Scientist: A tryptophan on one of the target's helices stands out at this site. The target is the bacterial protein YyaQ, and the binder is a nanobody.

Target sequence: MNVAANKIGLPSGDEINIVNLKAKPEEIGSLRRIKGIYSAYHMDKEHWISVHLGEIEEALLWELVDESFYLTVKK

Starting nanobody: QVQLQESGGGLVQAGGSLRLSCAASGTTVSDGYFGWYRQAPGKEREFVATINSGGKTYYADSVKGRFTISRDNAKNTVYLQMNSLKPEDTAVYYCAVVAPTSSSSNIYDVYWGQGTQVTVSS

Structure prediction before any mutation:
């Protein structure tokens, strides 16, 4: 299944690569202001974000992956 | 399904070296975004190093110049060469990959290994 950019609110029909990551609900509003981070595609928007792999800074991607892992795995 | 198996951990004296391996199955290392993370007892997991599909690498400041991430596409394996090891490097090291959920999907997921213990004695 291919995801077009306009499915996450971008002004393009181009196909994009995304990863859905879990995030703290209180942080999602501010996270979505960062280029590359958007409302979750086909996931609970209160607890998930969609990250555009073509736009996101790689250091930030890995920070978000770490947080998603932390929120998912219960310490 | 994507699976990651870490190996190469162990006990080493300060100043020594180790090479960790992350063997991947169910994905190709040239297609994925691979990272190494570590977690010391009582601490939060921290980023160590990444390598992207184009071969570009990033490192945490604490390991820059000492650790090198690389990959071998023929063996479908990602490595972490750790030199000049310090007691502060003691942790469980985890490999992670951001990879497509299927070969034709542009939706990616995060897959984690089980971890390998690295202990650096002073």
């Amino acid at each position: 299944m291919n995801v077009a950019a306009n499915k996450i609110g971008l002004p393009s029909g181009d196909e994009i690569n995304i990863v859905n990551l879990k995030a703290k609900p209180e942080e999602i509003g501010s996270l979505r202001r960062i280029k590359g981070i958007y409302s979750a595609y086909h996931m609970d928007k209160e607890h998930w974000i969609s990250v555009h792999l073509g736009e996101i800074e790689e250091a930030l991607l890995w920070e978000l992956v770490d947080e998603s892992f932390y929120l998912t795995v219960k310490k | 399904q994507v699976q990651l198996q870490e190996s190469g951990g162990g006990l080493v004296q300060a100043g020594g070296s180790l090479r960790l391996s992350c063997a991947a199955s169910g994905t190709t290392v040239s297609d994925g975004y691979f990272g190494w993370y570590r977690q010391a007892p009582g601490k939060e997991r921290e980023f160590v190093a990444t390598i992207n599909s184009g071969g570009k690498t990033y490192y945490a400041d604490s390991v820059k110049g000492r650790f090198t991430i690389s990959r071998d596409n023929a063996k479908n394996t990602v490595y972490l060469q750790m030199n000049s090891l310090k007691p502060e490097d003691t942790a469980v090291y985890y490999c992670a990959v951001v990879a497509p959920t299927s070969s034709s999907s542009n939706i990616y997921d995060v897959y984690w290994g089980q971890g390998t213990q690295v202990t650096v004695s002073s």

How do they meet?

Colleague: That tryptophan is W62, counting sequentially along each chain rather than by antibody convention. The binder's Y33, Y37 and T50 surround it, and framework residues R45 and W112 reach F69 further along the helix. The binder's CDR3 loop pairs backbone to backbone with the target's I18 and touches its N-terminus. Every structure here, like every gain, loss or tie, is computed rather than measured.

Scientist: The first step is F34->L/V98->G/Y108->F/D109->N. How does it fare?

Colleague: It ranks worse, and no reliable pose emerges. In the starting binder, V98 and Y108 both rest on the target's V19, while F34 and D109 hardly reach the target. Glycine may give up useful packing, but the changes can't be separated. The starting design remains the template, meaning the best so far.

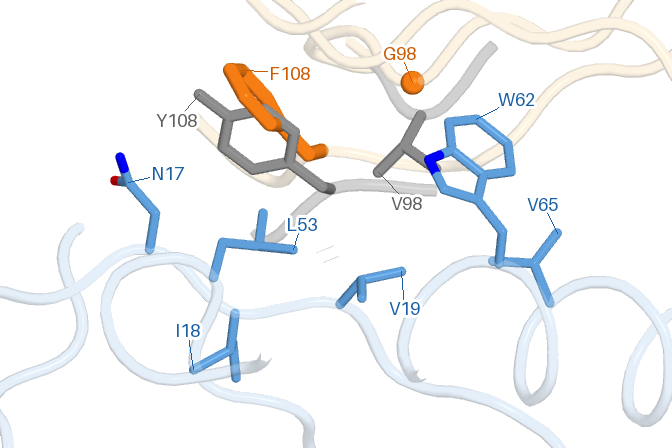
Y108->F and V98->G overlaid on the earlier pose near target I18, V19 and L53, with old side chains gray, new ones orange and target residues blue. These views use one predicted model apiece and draw its polar contacts as dashes; the description keeps to bonds found in a majority of the models.

Scientist: What about Y33->R/N106->S?

Colleague: That ranks better and becomes the template. In CDR1, Y33 lay against the target's W62. Arginine instead forms a salt bridge with target E58, hydrogen-bonds to the L53 backbone and lies along L61, although binder N52 loses its hydrogen bond to E58. In CDR3, serine keeps the backbone pairing with target M1 and I18 and fits against the N-terminus. Either change could be responsible.

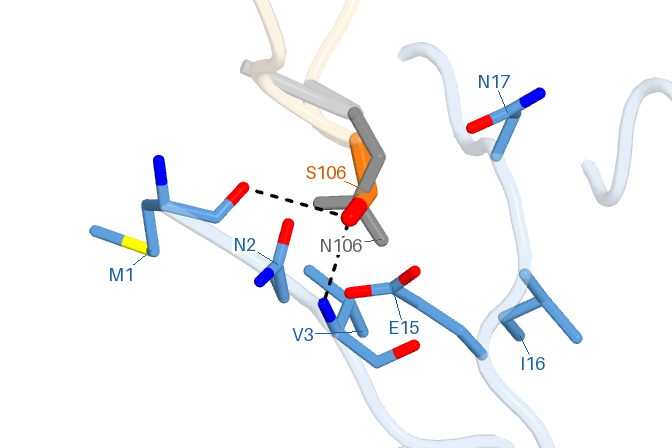
N106->S beside target M1, N2, V3 and I16.

Scientist: And R33->P?

Colleague: It comes out far behind in the prediction, without a dependable pose. Proline can offer neither the charge that pairs with target E58 nor the reach to the L53 backbone, and it may also distort CDR1. R33 stays.

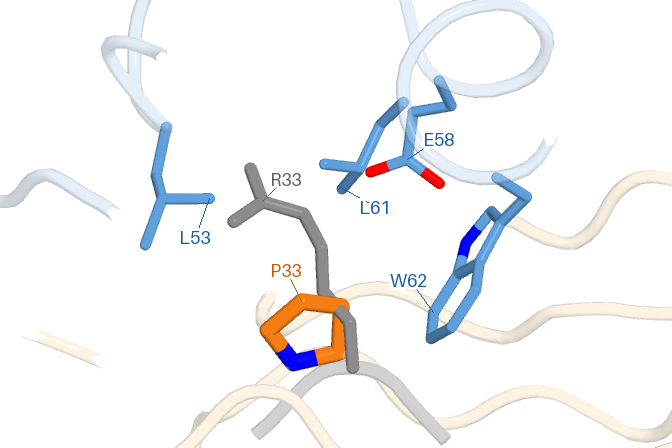
R33->P with target L53, E58, L61 and W62.

Scientist: What happens with I107->F in CDR3?

Colleague: The design ranks far worse, and its placement becomes uncertain. The template's isoleucine nestles among target M1, V3 and Y41. Phenylalanine is also hydrophobic, so I suspect the trouble is fitting a large, rigid ring there.

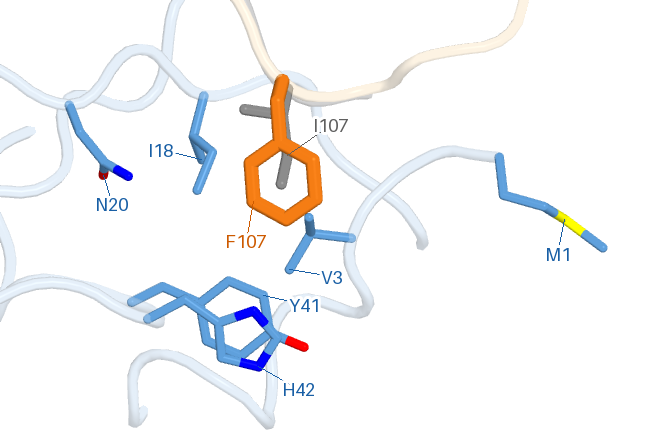
I107->F near target M1, V3, I18 and Y41.

Scientist: How does D109->I do?

Colleague: Far worse, again with no trustworthy pose. The binder's D109 only grazes target V19, so the contacts don't explain it. Aspartate may help shape CDR3, but that is a guess.

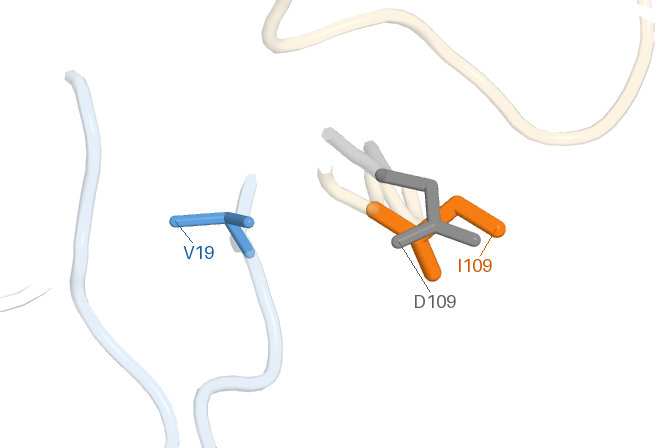
D109->I next to target V19.

Scientist: Back at 107, what about I107->S?

Colleague: It comes out behind, so isoleucine stays. Serine merely brushes target M1 and N2, giving up the packing on V3 and Y41. Binder S106 shifts a hydrogen bond from V3 to N2, and T50 gains one to W62. Taken with phenylalanine, this suggests that 107 needs a medium-sized hydrophobic side chain.

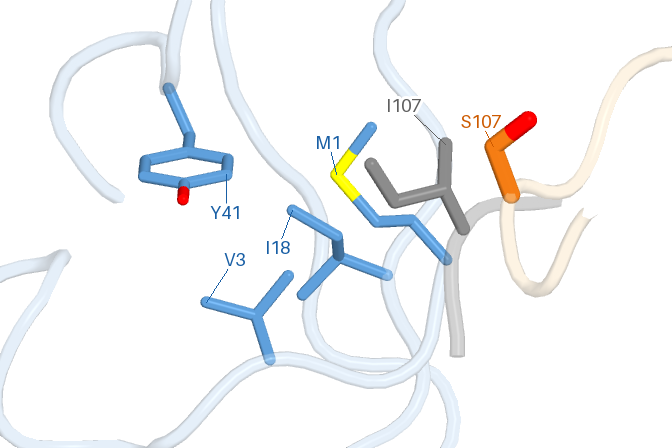
I107->S with target M1, V3, I18 and Y41.

Scientist: What does S105->G/S106->D do?

Colleague: It ranks far worse and yields no convincing pose. The binder's S105 scarcely meets target M1, but S106 hydrogen-bonds to the backbone of M1 and V3. Aspartate's charge may sit badly among backbone carbonyls, or glycine may loosen the loop. The template is unchanged.

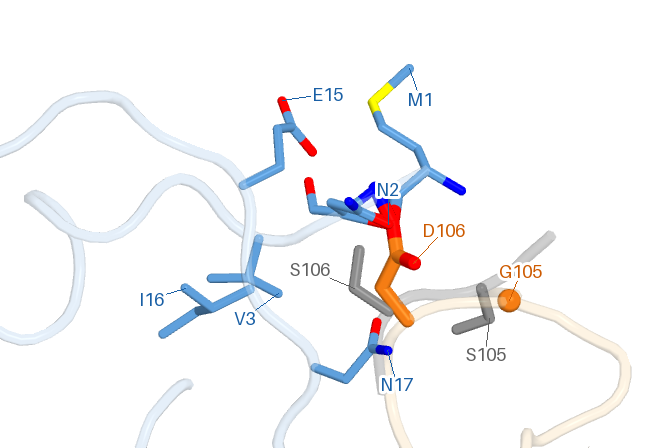
S105->G and S106->D near target M1, V3, E15 and I16.

Scientist: Over in the binder's CDR2, how is Y58->I?

Colleague: This one comes out ahead and is carried forward. Tyrosine leaned on the target's E58, which happens to share its number. Isoleucine keeps that contact and adds the neighboring A59, so a compact, branched side chain seems to fit this stretch of helix more closely.

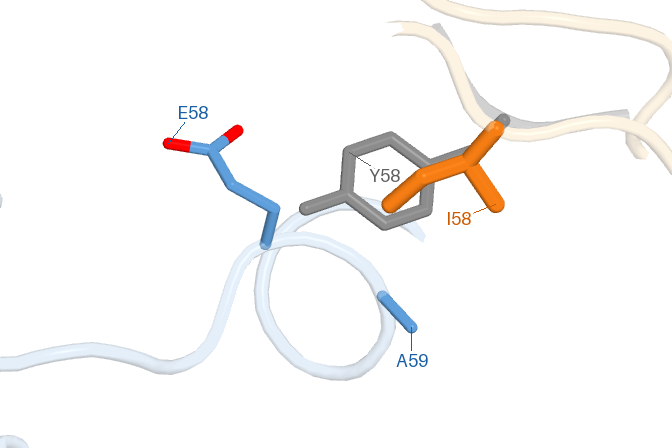
Binder Y58->I beside target E58 and A59.

Scientist: And T50->S, also in CDR2?

Colleague: It ranks better, giving a new template. Threonine packed against target W62, and serine does so while also hydrogen-bonding to it. The binder's R33 now rests on W62 too. Dropping the methyl group plausibly lets the hydroxyl and its neighbors settle around the ring.

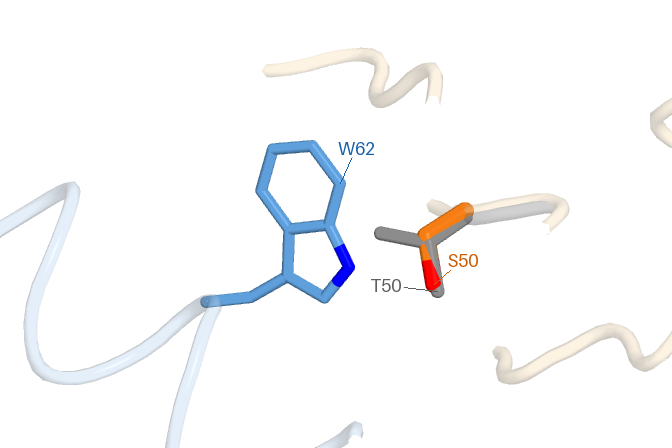
T50->S beside target W62.

Scientist: What comes of R33->L/N52->T/Y108->L/V110->P?

Colleague: The prediction puts it far behind, with no settled pose. Leucine at 33 can't form the salt bridge to target E58, which binder N52 also touches. Position 108 loses the ring that covers target N17, V19 and L53, and proline replaces the valine lying on V65, perhaps bending CDR3. Any of these could contribute, and none is kept.

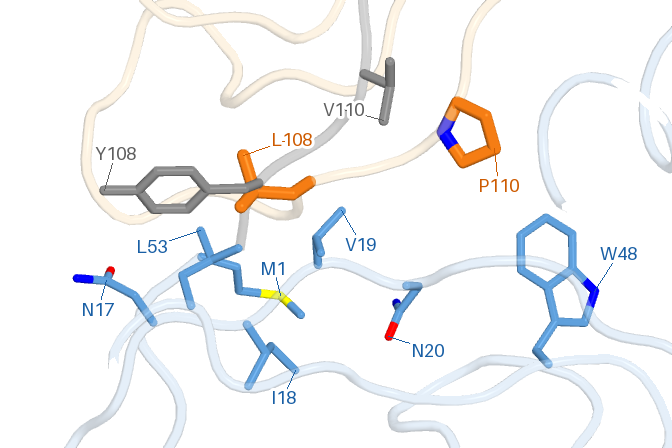
Y108->L and V110->P with target N17, I18, V19 and L53.

Scientist: How about G35->A/A96->L/S106->L/V110->L?

Colleague: That also ranks far worse and is dropped. Binder A35 and L96 now press on target W62, and L110 reaches L21 as well as V65. But binder Y37 stops packing on W62, and W112 leaves V65. L106 still pairs with target I18 but loses serine's hydrogen bonds to M1, V3 and I16. The added bulk may displace more useful contacts, though no single change can be blamed.

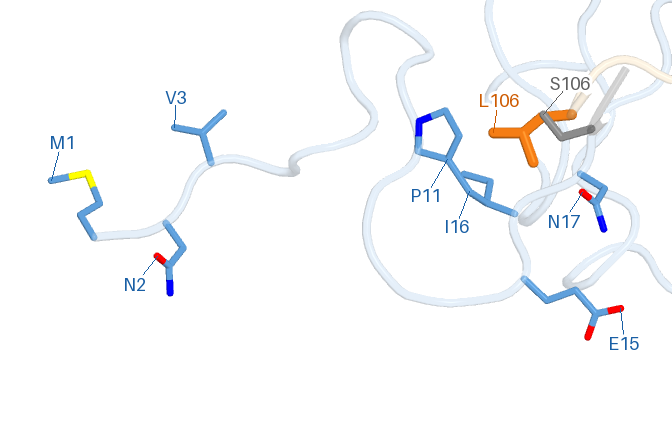
S106->L near target M1, V3, I16 and N17.

Scientist: What does T101->V do?

Colleague: It ranks about level with the template, which stays. Neither side chain at this CDR3 position makes a lasting contact with the target, so trading a hydroxyl for a methyl seems to matter little.

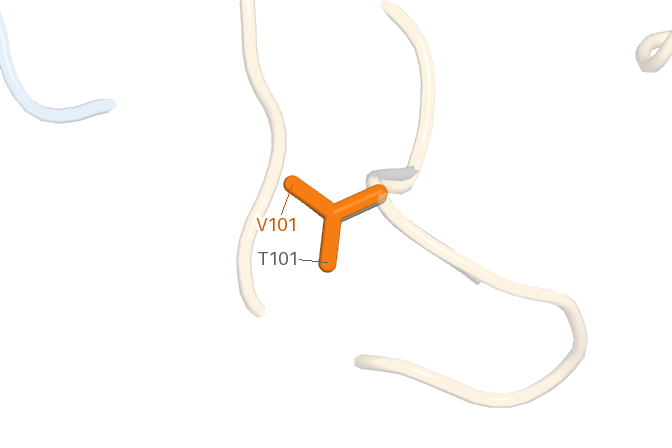
T101->V, with no target residue close enough to draw.

Scientist: And F34->L by itself?

Colleague: The ranking is essentially unchanged, and F34 stays. Both side chains only skim target W62. That hints that the first step's loss came from its other changes, although the template differed then.

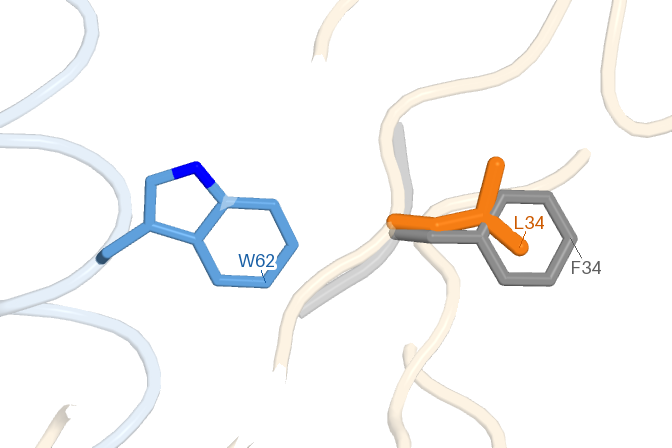
F34->L near target W62.

Scientist: What about F34->V/S106->Y?

Colleague: The pair falls far behind in the prediction. Valine at 34 remains at the fringe of target W62. Tyrosine at 106 hydrogen-bonds to target N2 and E15, but loses serine's bonds to the M1, V3 and I16 backbone, and binder I107 comes off M1. I suspect the ring's bulk, though valine could also disturb the nanobody's core. Neither is kept.

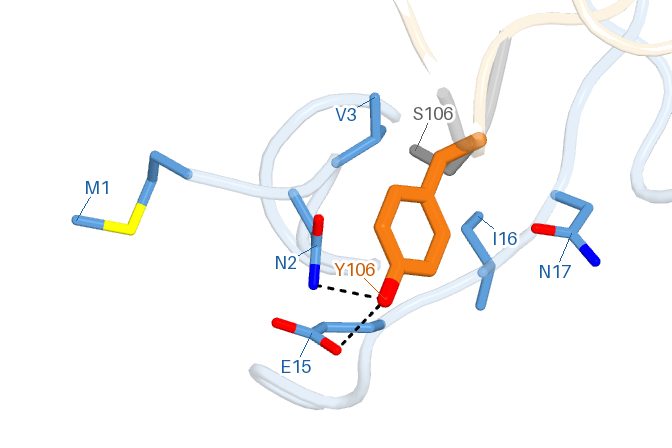
S106->Y with target M1, N2, V3 and E15.

Scientist: How does D31->G/T101->V/I107->L/Y108->F turn out?

Colleague: It ranks better, and the whole set enters the template. Binder positions 31 and 101 have no steady target contact before or after. L107 keeps target M1 and trades V3 and Y41 for I18, consistent with a medium-sized hydrophobic side chain suiting that spot. F108 retains tyrosine's packing on N17, V19 and L53 and its backbone pairing with I18, so the hydroxyl looks dispensable. T101->V was neutral alone, but the credit can't be assigned further.

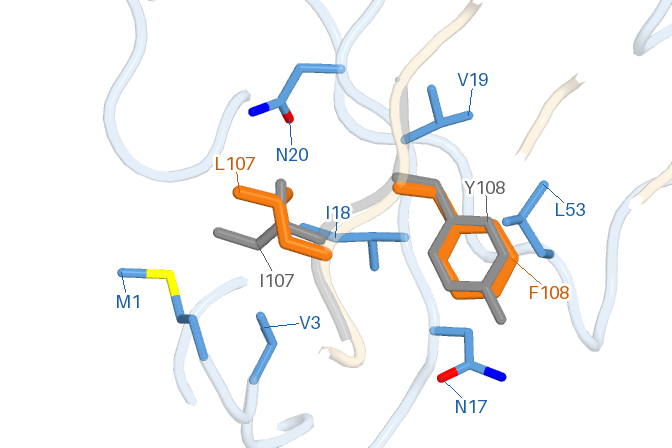
Y108->F and I107->L with target M1, I18, V19 and L53.

Scientist: And S105->R/S106->D/F108->A/D109->Y?

Colleague: It comes out far behind, leaving the template as it is. The binder's R105 swaps a hydrogen bond to target M1 for a salt bridge with E15. D106 touches M1 and N2 but loses serine's hydrogen bonds. A108 keeps the backbone pairing with I18 without covering N17, V19 or L53, and Y109 stays marginal to V19. The new charge pair apparently can't make up for the rest.

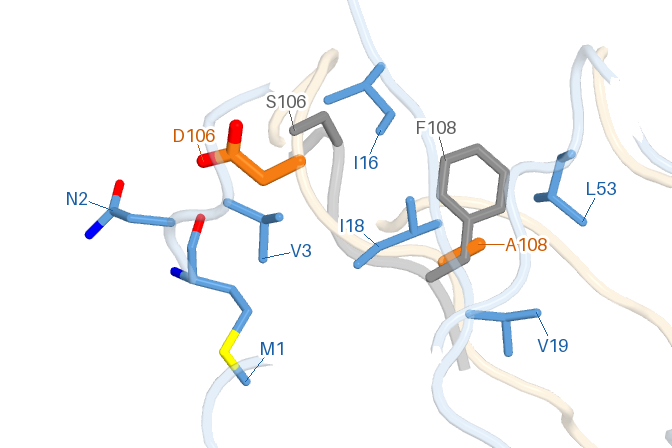
S106->D and F108->A near target M1, I16, I18 and V19.

Scientist: What does S106->F do alone?

Colleague: It ranks far worse. The ring packs on target V3, I18 and Y41, and the backbone pairing with I18 survives, but the hydrogen bonds to M1, V3 and I16 vanish. Binder L107 also loses M1. Here the change is isolated, and it suggests that hydrophobic packing can't replace a small polar side chain at 106.

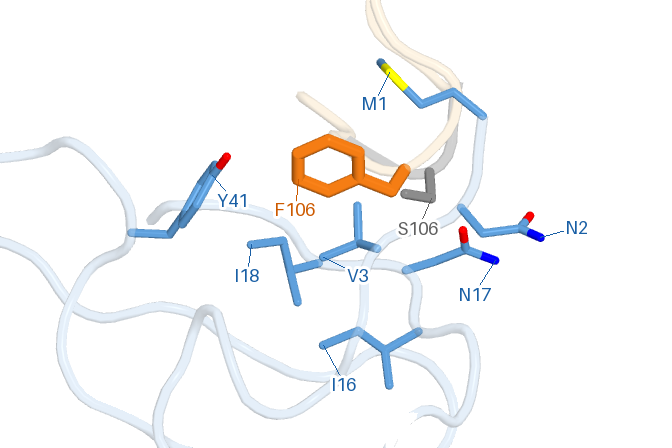
S106->F with target M1, V3, I18 and Y41.

Scientist: So which design is best overall?

Colleague: The template carrying D31->G/Y33->R/T50->S/Y58->I/T101->V/N106->S/I107->L/Y108->F. It ranks far better than the start and has a confidently predicted interface, though whether it really binds is unknown.

Final nanobody: QVQLQESGGGLVQAGGSLRLSCAASGTTVSGGRFGWYRQAPGKEREFVASINSGGKTIYADSVKGRFTISRDNAKNTVYLQMNSLKPEDTAVYYCAVVAPVSSSSSLFDVYWGQGTQVTVSS

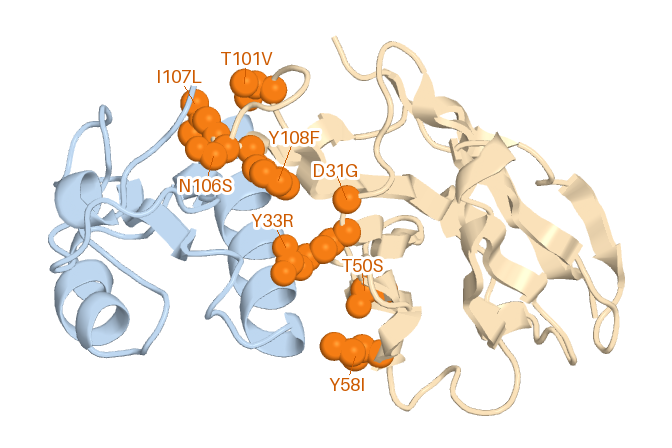
The final complex, with the target pale blue, the binder pale orange and side chains that differ from the start as orange spheres.

Scientist: What does this target want from a binder?

Colleague: Along the helix, the predictions favor arginine at binder position 33 to pair with target E58, a small hydroxyl at 50 beside W62, and isoleucine at 58 against E58 and A59. The binder's Y37, R45, F47, V110 and W112 cover the stretch from W62 to F69.

At the target's strand and N-terminus, they favor a CDR3 that pairs with the I18 backbone. That goes with serine at 106 to hydrogen-bond to the target's main chain, isoleucine or leucine at 107 against M1, and an aromatic ring at 108 over V19 and L53, with V98 alongside.

They disfavor proline at 33, either a ring or a small polar residue at 107, and isoleucine in place of D109, despite its slight contact. Every design with a bulky or acidic residue at 106 also ranks far worse, so that position is best kept small, polar and uncharged.